Scientist: What surface does this minibinder cover? The target is an SCP-like extracellular protein from Cyanophyceae.

The target sequence is MDLVQQVIALTNNERAKHGLRALQWNEQLFKAAQGHSQNMAHGDFFEHGDPVKRAKDQGYPSSFVGENIAAGRPTPEGVVEQWLNSPGHRANILNSDYTEIGVGHYYLENDPGRYQYKHYWTQVFGKR

The 93-residue starting binder is QRRGVIVQHRGRRYRVTPAAIDEAVRDARRNPGPNGVYVANVVVEEIDLRTGRRRFINVDFAAEDPNGDDDEALAAELRRRLRRILRRLARRR

In silico complex, binder last:
Amino acid sequence: MDLVQQVIALTNNERAKHGLRALQWNEQLFKAAQGHSQNMAHGDFFEHGDPVKRAKDQGYPSSFVGENIAAGRPTPEGVVEQWLNSPGHRANILNSDYTEIGVGHYYLENDPGRYQYKHYWTQVFGKR
Amino acid sequence: QRRGVIVQHRGRRYRVTPAAIDEAVRDARRNPGPNGVYVANVVVEEIDLRTGRRRFINVDFAAEDPNGDDDEALAAELRRRLRRILRRLARRR
């Protein structure tokens, strides 16, 4: 199971503990998330920007979109734990309205950026 | 001096309370970032001034915290970054 699928599985495990539906993988949300992780790594920035626009640019049919981002954590367990310990990120993970998810991960081994995170994660939630 | 952030443009107001800034500083001391940078998540209140409707949005950003021990400098950095981000968000609307 690749790192992205592990993040999705850990997210859905936590949702199940709260009686919430499992989020289904969506290719458009994945492409939006992957592109954003790549952009943050190569552009040396860490911000959301416009996640709704990124999802729509990939063909996602809804503007009901949420996003969590993280940098620096090398493992799926570490990044999901970090999000769950942050009230705002946790609220996105546990939002009962979302039905779909995409996750991106980008590793930049020789990160020339000011912060040298190496690992860039994006988690995008949606409702169709 | 402890301050929040208020940004208003075209009938929308974004507000970060002083308490939210203080909590982010405390979080930075519990969870320091690498290389003199704190990876912040701050909850911001968005108010549509026409309808009075409120929602809370999450803003993630990197903040400079070079020695990890100057709380007033970090608070000022957090406010500065938030103003820039929220002004950009407000103009898109």
């Amino acid at each position: 199971m690749d790192l992205v699928q592990q993040v999705i599985a850990l997210t859905n495990n936590e949702r199940a503990k709260h009686g919430l539906r499992a989020l289904q993988w969506n290719e458009q949300l994945f492409k939006a998330a992957q592109g954003h992780s790549q952009n943050m790594a190569h552009g040396d920035f860490f911000e959301h920007g416009d996640p709704v626009k990124r999802a729509k640019d990939q063909g996602y049919p809804s503007s009901f979109v949420g996003e969590n981002i993280a940098a620096g954590r090398p493992t799926p367990e570490g990044v999901v734990e970090q999000w769950l310990n942050s009230p705002g990120h946790r609220a996105n993970i546990l939002n009962s309205d979302y039905t779909e998810i995409g996750v991106g991960h980008y590793y930049l081994e020789n990160d020339p950026g000011r912060y040298q995170y190496k690992h860039y994660w994006t988690q995008v939630f949606g409702k169709r | 001096q402890r301050r929040g952030v208020i940004v208003q443009h075209r009938g929308r107001r974004y507000r970060v309370t002083p308490a939210a800034i203080d909590e982010a500083v405390r979080d930075a001391r519990r969870n320091p970032g690498p290389n003199g940078v704190y990876v912040a998540n701050v909850v911001v209140e968005e108010i549509d001034l026409r309808t009075g409707r409120r929602r809370f949005i999450n803003v993630d950003f990197a903040a400079e915290d070079p020695n990890g021990d100057d709380d007033e400098a970090l608070a000022a950095e957090l406010r500065r970054r938030l103003r820039r981000i929220l002004r950009r968000l407000a103009r898109r609307r």

Colleague: It covers a patch of loops with adjoining helix and strand. The target offers aromatic rings at Phe46, Tyr115 and Tyr117, two histidines at His48 and His89, and charges at Glu47 and Arg114. The binder meets these mainly with its third and fourth strands and second helix. Nothing here has been assayed: structures and effects on binding are all model predictions.

Scientist: What does Phe61→Met do in the binder's fourth strand?

Colleague: The predicted effect is strongly positive, and this mutant becomes the incumbent, the design that further swaps build on. Either side chain only grazes target Phe46. The gains appear elsewhere: binder Glu23 rests against target Pro87, while binder Arg30 and Asn31 hydrogen-bond to the target's Asn85 backbone and Arg73, respectively. Flexible methionine may let the binder settle differently than the rigid ring does.

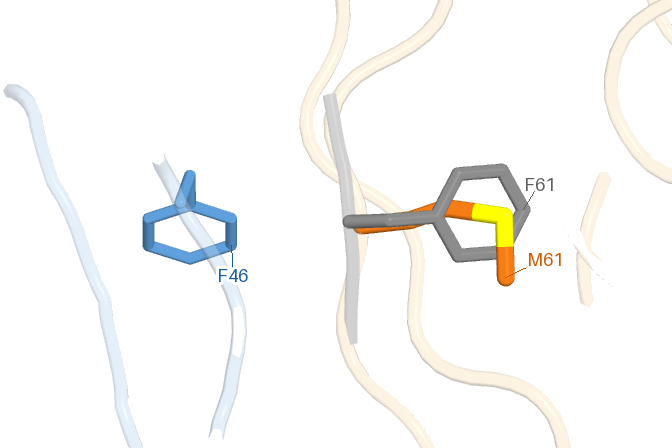
Phe61→Met beside target Phe46, with the old side chain gray, the new one orange and the target residue blue. Here and below, any dashes link polar atoms that lie close in one sampled model; the discussion ignores those that don't recur across predictions.

Scientist: And Asp60→Ser, next door?

Colleague: It is predicted to be very harmful, so the incumbent stays. The aspartate lies against target Phe46, His48, Ile69 and His89, hydrogen-bonding to both histidines. The mutant cannot be placed reliably on the target. Losing reach and charge may be costly in this particular sequence, but there are no new contacts to confirm that.

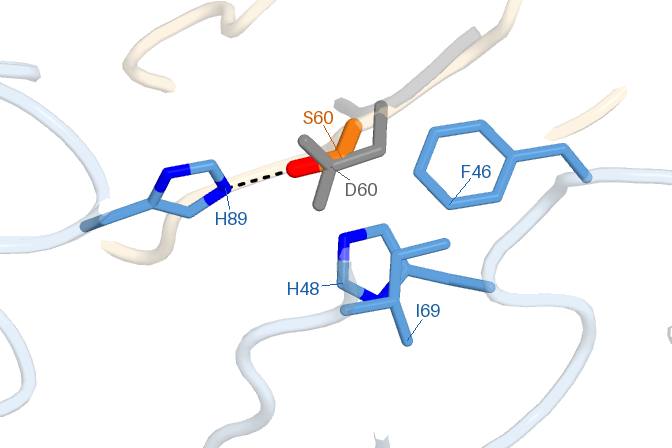
Asp60→Ser with target Phe46, His48, Ile69 and His89.

Scientist: How does Val39→Thr fare in the third strand?

Colleague: The calculation favors it, and it joins Met61 in the incumbent. Threonine sits against target Phe46 and Tyr117 just as valine does. It keeps the branched shape while adding a hydroxyl, which may suit a partly exposed site, though the unchanged contacts don't explain the gain.

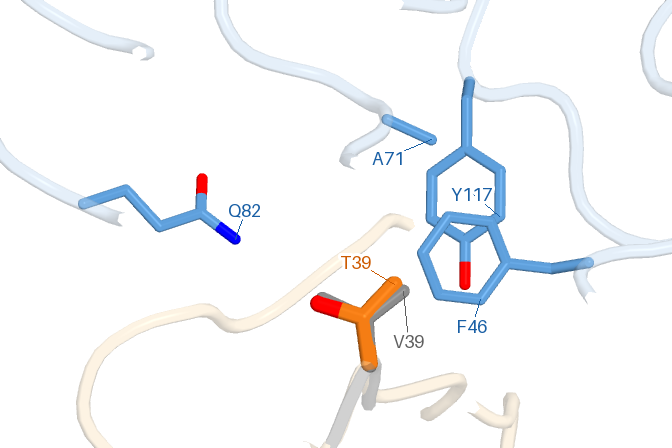
Val39→Thr with target Phe46, Ala71, Gln82 and Tyr117.

Scientist: What about combining Asp27→Gln in the first helix with Ala40→Val and Met61→Leu in the strands?

Colleague: That mutant underperforms in silico and is dropped. Gln27 brushes target Ser86 and Pro87, where aspartate brushes only Ser86. Position 40 has no lasting target contact either way, and Leu61 still grazes target Phe46. Binder Pro34 loses its contact with target Gln116, and binder Asn41 its hydrogen bond to Ser86. No single swap can be blamed.

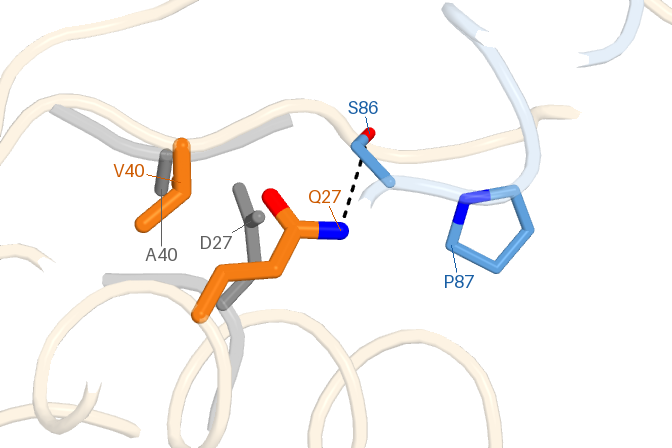
Asp27→Gln and Ala40→Val with target Ser86 and Pro87.

Scientist: Suppose the loop swaps Asn31→Gln and Asn35→Gly come with Asn41→Asp in the third strand?

Colleague: The predicted effect is negative, so all three asparagines stay. Position 31 trades a hydrogen bond to target Arg73 for one to Gln82, and position 35 gives up its bond to target Gln116. Asp41 still bonds to target Ser86 and engages the backbone of Gly88 and His89. Elsewhere, binder Asn58 gains a bond to target Asn92, while binder Arg92 loses one to the target's Gly49 backbone. New hydrogen bonds need not add up to a better design.

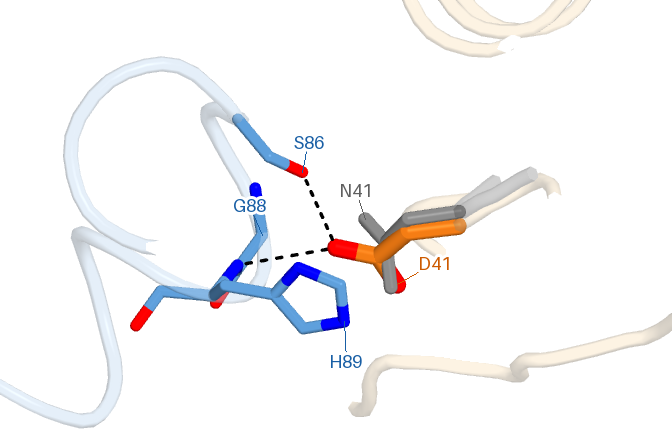
Asn41→Asp with target Ser86, Gly88 and His89.

Scientist: What happens with Asp27→Glu alone?

Colleague: It is predicted to be harmless but no improvement, and the incumbent holds. The longer acid reaches target Ser86, lying against it and forming a hydrogen bond, while binder Asn41 loses its bond to that serine. The two changes may simply cancel.

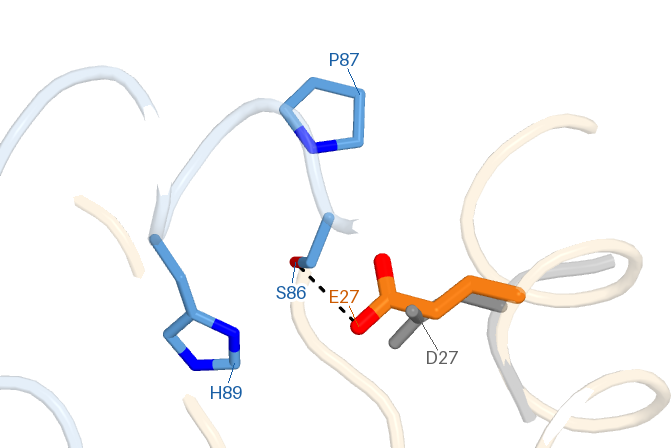
Asp27→Glu with target Ser86, Pro87 and His89.

Scientist: And Thr39→Met, back in the third strand?

Colleague: The calculation disfavors it, so threonine stays. Methionine keeps the contacts with target Phe46 and Tyr117 and adds Ala71, while binder Asn41 shifts a hydrogen bond from target Ser86 to the Gly88 backbone. Perhaps the longer side chain nudges the strand out of a position that compact threonine allows.

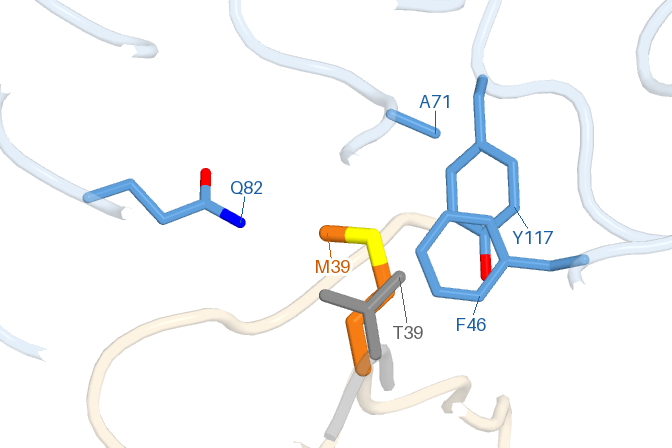
Thr39→Met with target Phe46, Ala71, Gln82 and Tyr117.

Scientist: What comes of Asp22→Ala in the first helix, Asp60→Ser in the fourth strand and Asp65→Ala in a loop?

Colleague: Together they are predicted to be advantageous, and all three enter the incumbent. Ser60 keeps the hydrogen bonds to target His48 and His89 and still lies against Phe46 and Ile69. It gives up aspartate's packing against the histidines and a backbone hydrogen bond to His48, and binder Asn41 loses its bond to target Ser86. Positions 22 and 65 have no persistent target contact before or after.

Ser60 fares badly in the earlier mutant, but here Thr39 and both alanines accompany it, so context matters. Removing three negative charges might help near the target's acidic Glu47 and Asp50, but no one swap can take the credit.

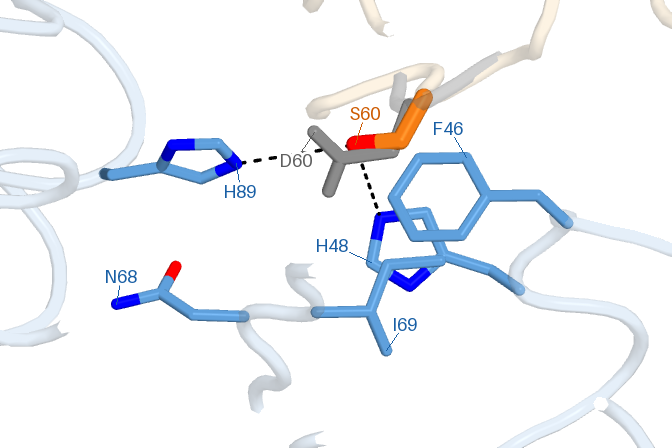
Asp60→Ser with target Phe46, His48, Asn68, Ile69 and His89.

Scientist: How about Met61→Val in the fourth strand?

Colleague: It is predicted to be severely damaging, and methionine stays. Although Met61 only skims target Phe46, the valine mutant has no dependable bound arrangement. Methionine beats both an aromatic ring and a short branched side chain, which suggests that its length and flexibility help shape the binder itself.

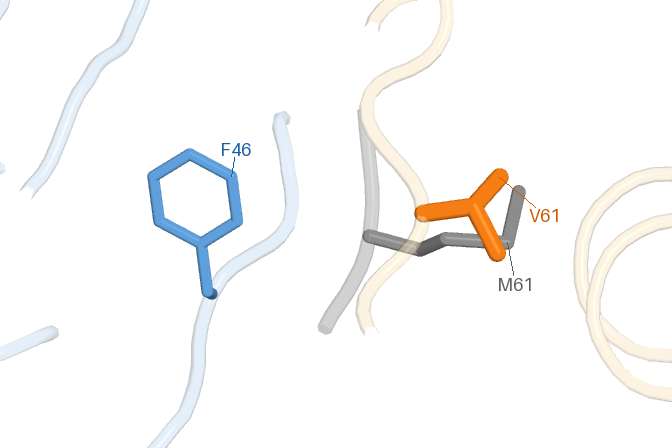
Met61→Val, overlaid on the earlier design's pose, beside target Phe46.

Scientist: What does Glu23→Asp do in the first helix?

Colleague: This mutant underperforms in silico and is set aside. Glutamate rests against target Pro87, whereas aspartate makes no sustained contact. The charge is the same, so the missing methylene probably leaves it short of the proline ring.

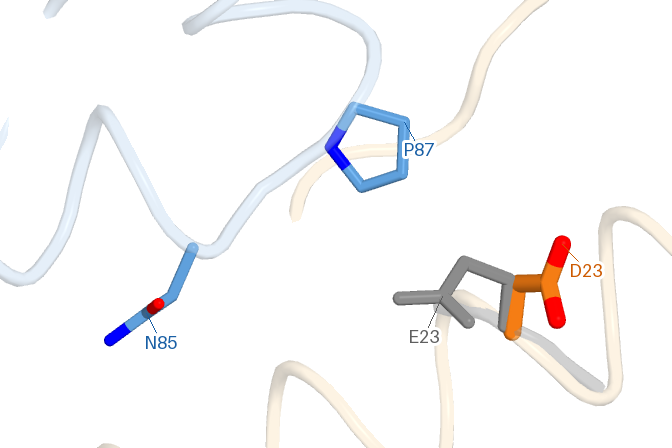
Glu23→Asp with target Asn85 and Pro87.

Scientist: And Ser60→Asn and Met61→Gly, together with Arg92→Met in the second helix?

Colleague: The predicted effect is strongly negative, and none is kept. With no trustworthy placement, only the old contacts can be described. The swaps remove the serine that bonds to both target histidines, the methionine beside it, and an arginine that pairs with target Asp50 and bonds to the Gly49 backbone. Glycine can also destabilize a strand, but these possible causes can't be separated.

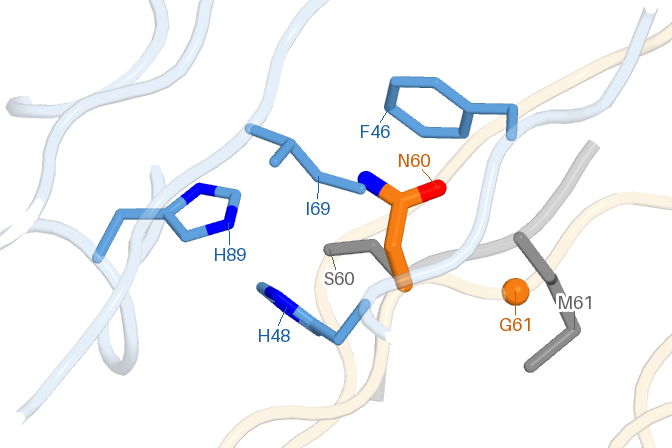
Ser60→Asn and Met61→Gly, overlaid on the earlier design's pose, with target Phe46, His48, Ile69 and His89.

Scientist: What about Asp27→Ala in the first helix?

Colleague: It is heavily disfavored by the calculation, so aspartate remains. A glancing contact with target Ser86 becomes one with Asn85. Binder Val37 gains contact with target Tyr117, and binder Arg92 loses its bond to the target's Gly49 backbone. Those shifts hardly explain so large a drop. Since glutamate is tolerated here, the negative charge may be what counts.

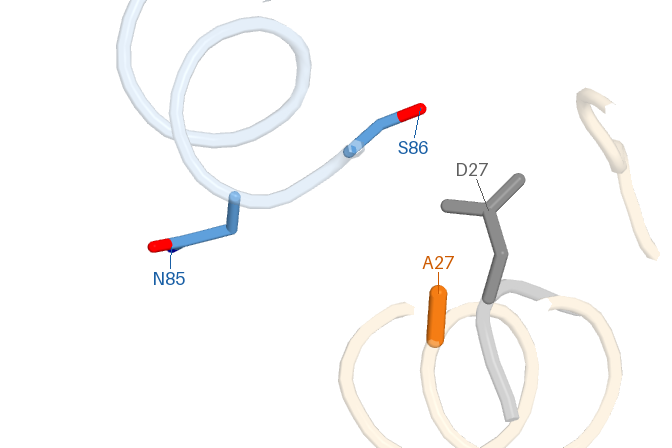
Asp27→Ala with target Asn85 and Ser86.

Scientist: And Glu23→Ala, one helical turn away?

Colleague: That is predicted to be very harmful, and glutamate stays. Like aspartate, alanine loses the contact with target Pro87, but it also removes the charge. Its larger penalty suggests that both reach and charge contribute.

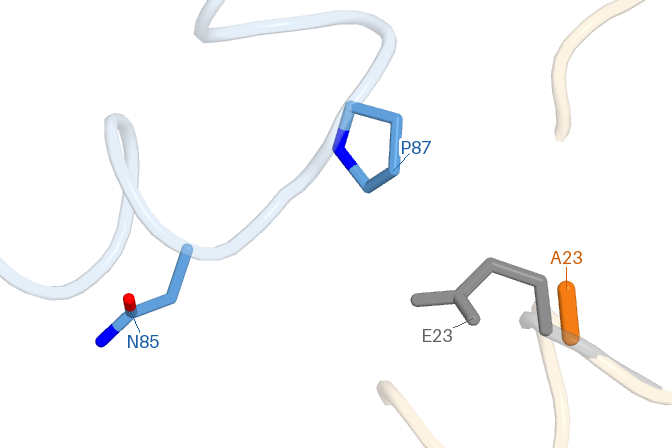
Glu23→Ala with target Asn85 and Pro87.

Scientist: How does Ala62→Leu do in the fourth strand?

Colleague: It is predicted to be tolerated, about level with the incumbent, which keeps alanine. Alanine touches target Tyr115, and leucine extends that to Phe46 and Tyr117, while binder Arg92 loses its bond to the target's Gly49 backbone. There seems to be room among the rings, but no net reward for filling it.

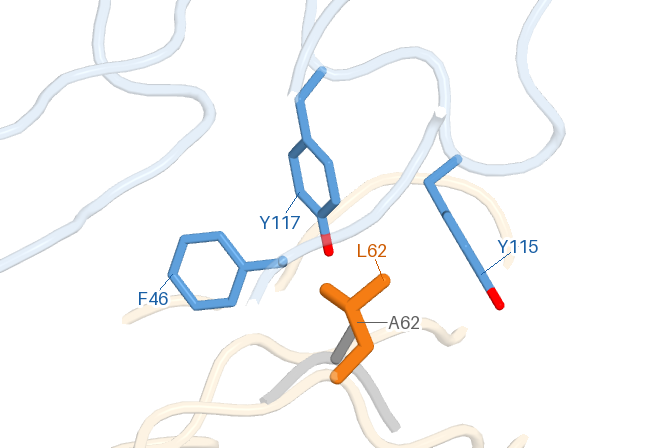
Ala62→Leu with target Phe46, Tyr115 and Tyr117.

Scientist: What of Asn41→Gln in the third strand?

Colleague: It underperforms badly in silico and is not retained. Asparagine lies against target His89 and hydrogen-bonds to it, while the glutamine mutant yields no credible docked structure. Both carry an amide, so the extra length plausibly spoils a close fit.

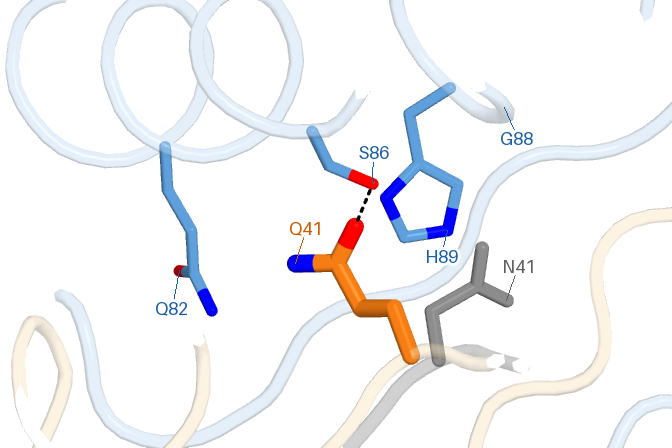
Asn41→Gln with target Gln82, Ser86, Gly88 and His89.

Scientist: And Glu23→Ile in the first helix, with Val59→Gly and Met61→Phe in the fourth strand?

Colleague: The calculation strongly disfavors the combination, leaving the incumbent in place. Before the swaps, Glu23 rests on target Pro87, while Val59 and Met61 skim target His48 and Phe46, respectively. Afterward the binder's position is uncertain. Losing Glu23 and Met61 fits the single-swap results, and glycine may loosen the strand, but their shares are unknown.

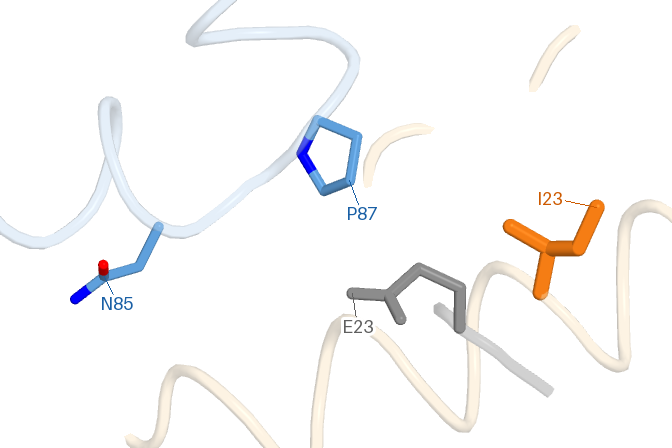
Glu23→Ile with target Asn85 and Pro87.

Scientist: Which design comes out best overall?

Colleague: The one carrying Asp22→Ala, Val39→Thr, Asp60→Ser, Phe61→Met and Asp65→Ala. It far outperforms the start in silico, and its interface is modelled with confidence.

Its sequence is QRRGVIVQHRGRRYRVTPAAIAEAVRDARRNPGPNGVYTANVVVEEIDLRTGRRRFINVSMAAEAPNGDDDEALAAELRRRLRRILRRLARRR

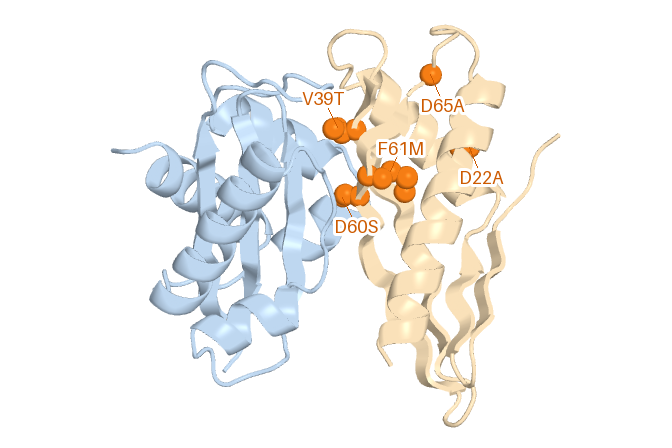
The whole final complex, with the target pale blue, the binder pale orange and side chains that differ from the start as orange spheres.

Scientist: So what does this target want from a binder?

Colleague: The predictions favor compact polar side chains on the central strands: Thr39 against target Phe46 and Tyr117, Asn41 at target His89, and a short hydrogen-bonding residue at 60 for both target histidines. Serine serves there in the company of Thr39, Ala22 and Ala65. They also favor flexible methionine at binder position 61, glutamate at 23 to reach target Pro87, and an acid at 27.

Around the edge, the model pairs binder Glu64, Arg88 and Arg92 with target Arg114, Glu47 and Asp50, respectively, and binder Arg30 and Asn31 add hydrogen bonds, though no single swap tests these. The predictions argue against lengthening binder residues 39 or 41, shortening 23, trimming 27 to alanine, or putting valine or phenylalanine at 61. Extra hydrophobic contact at 39 or 62 brings no predicted gain.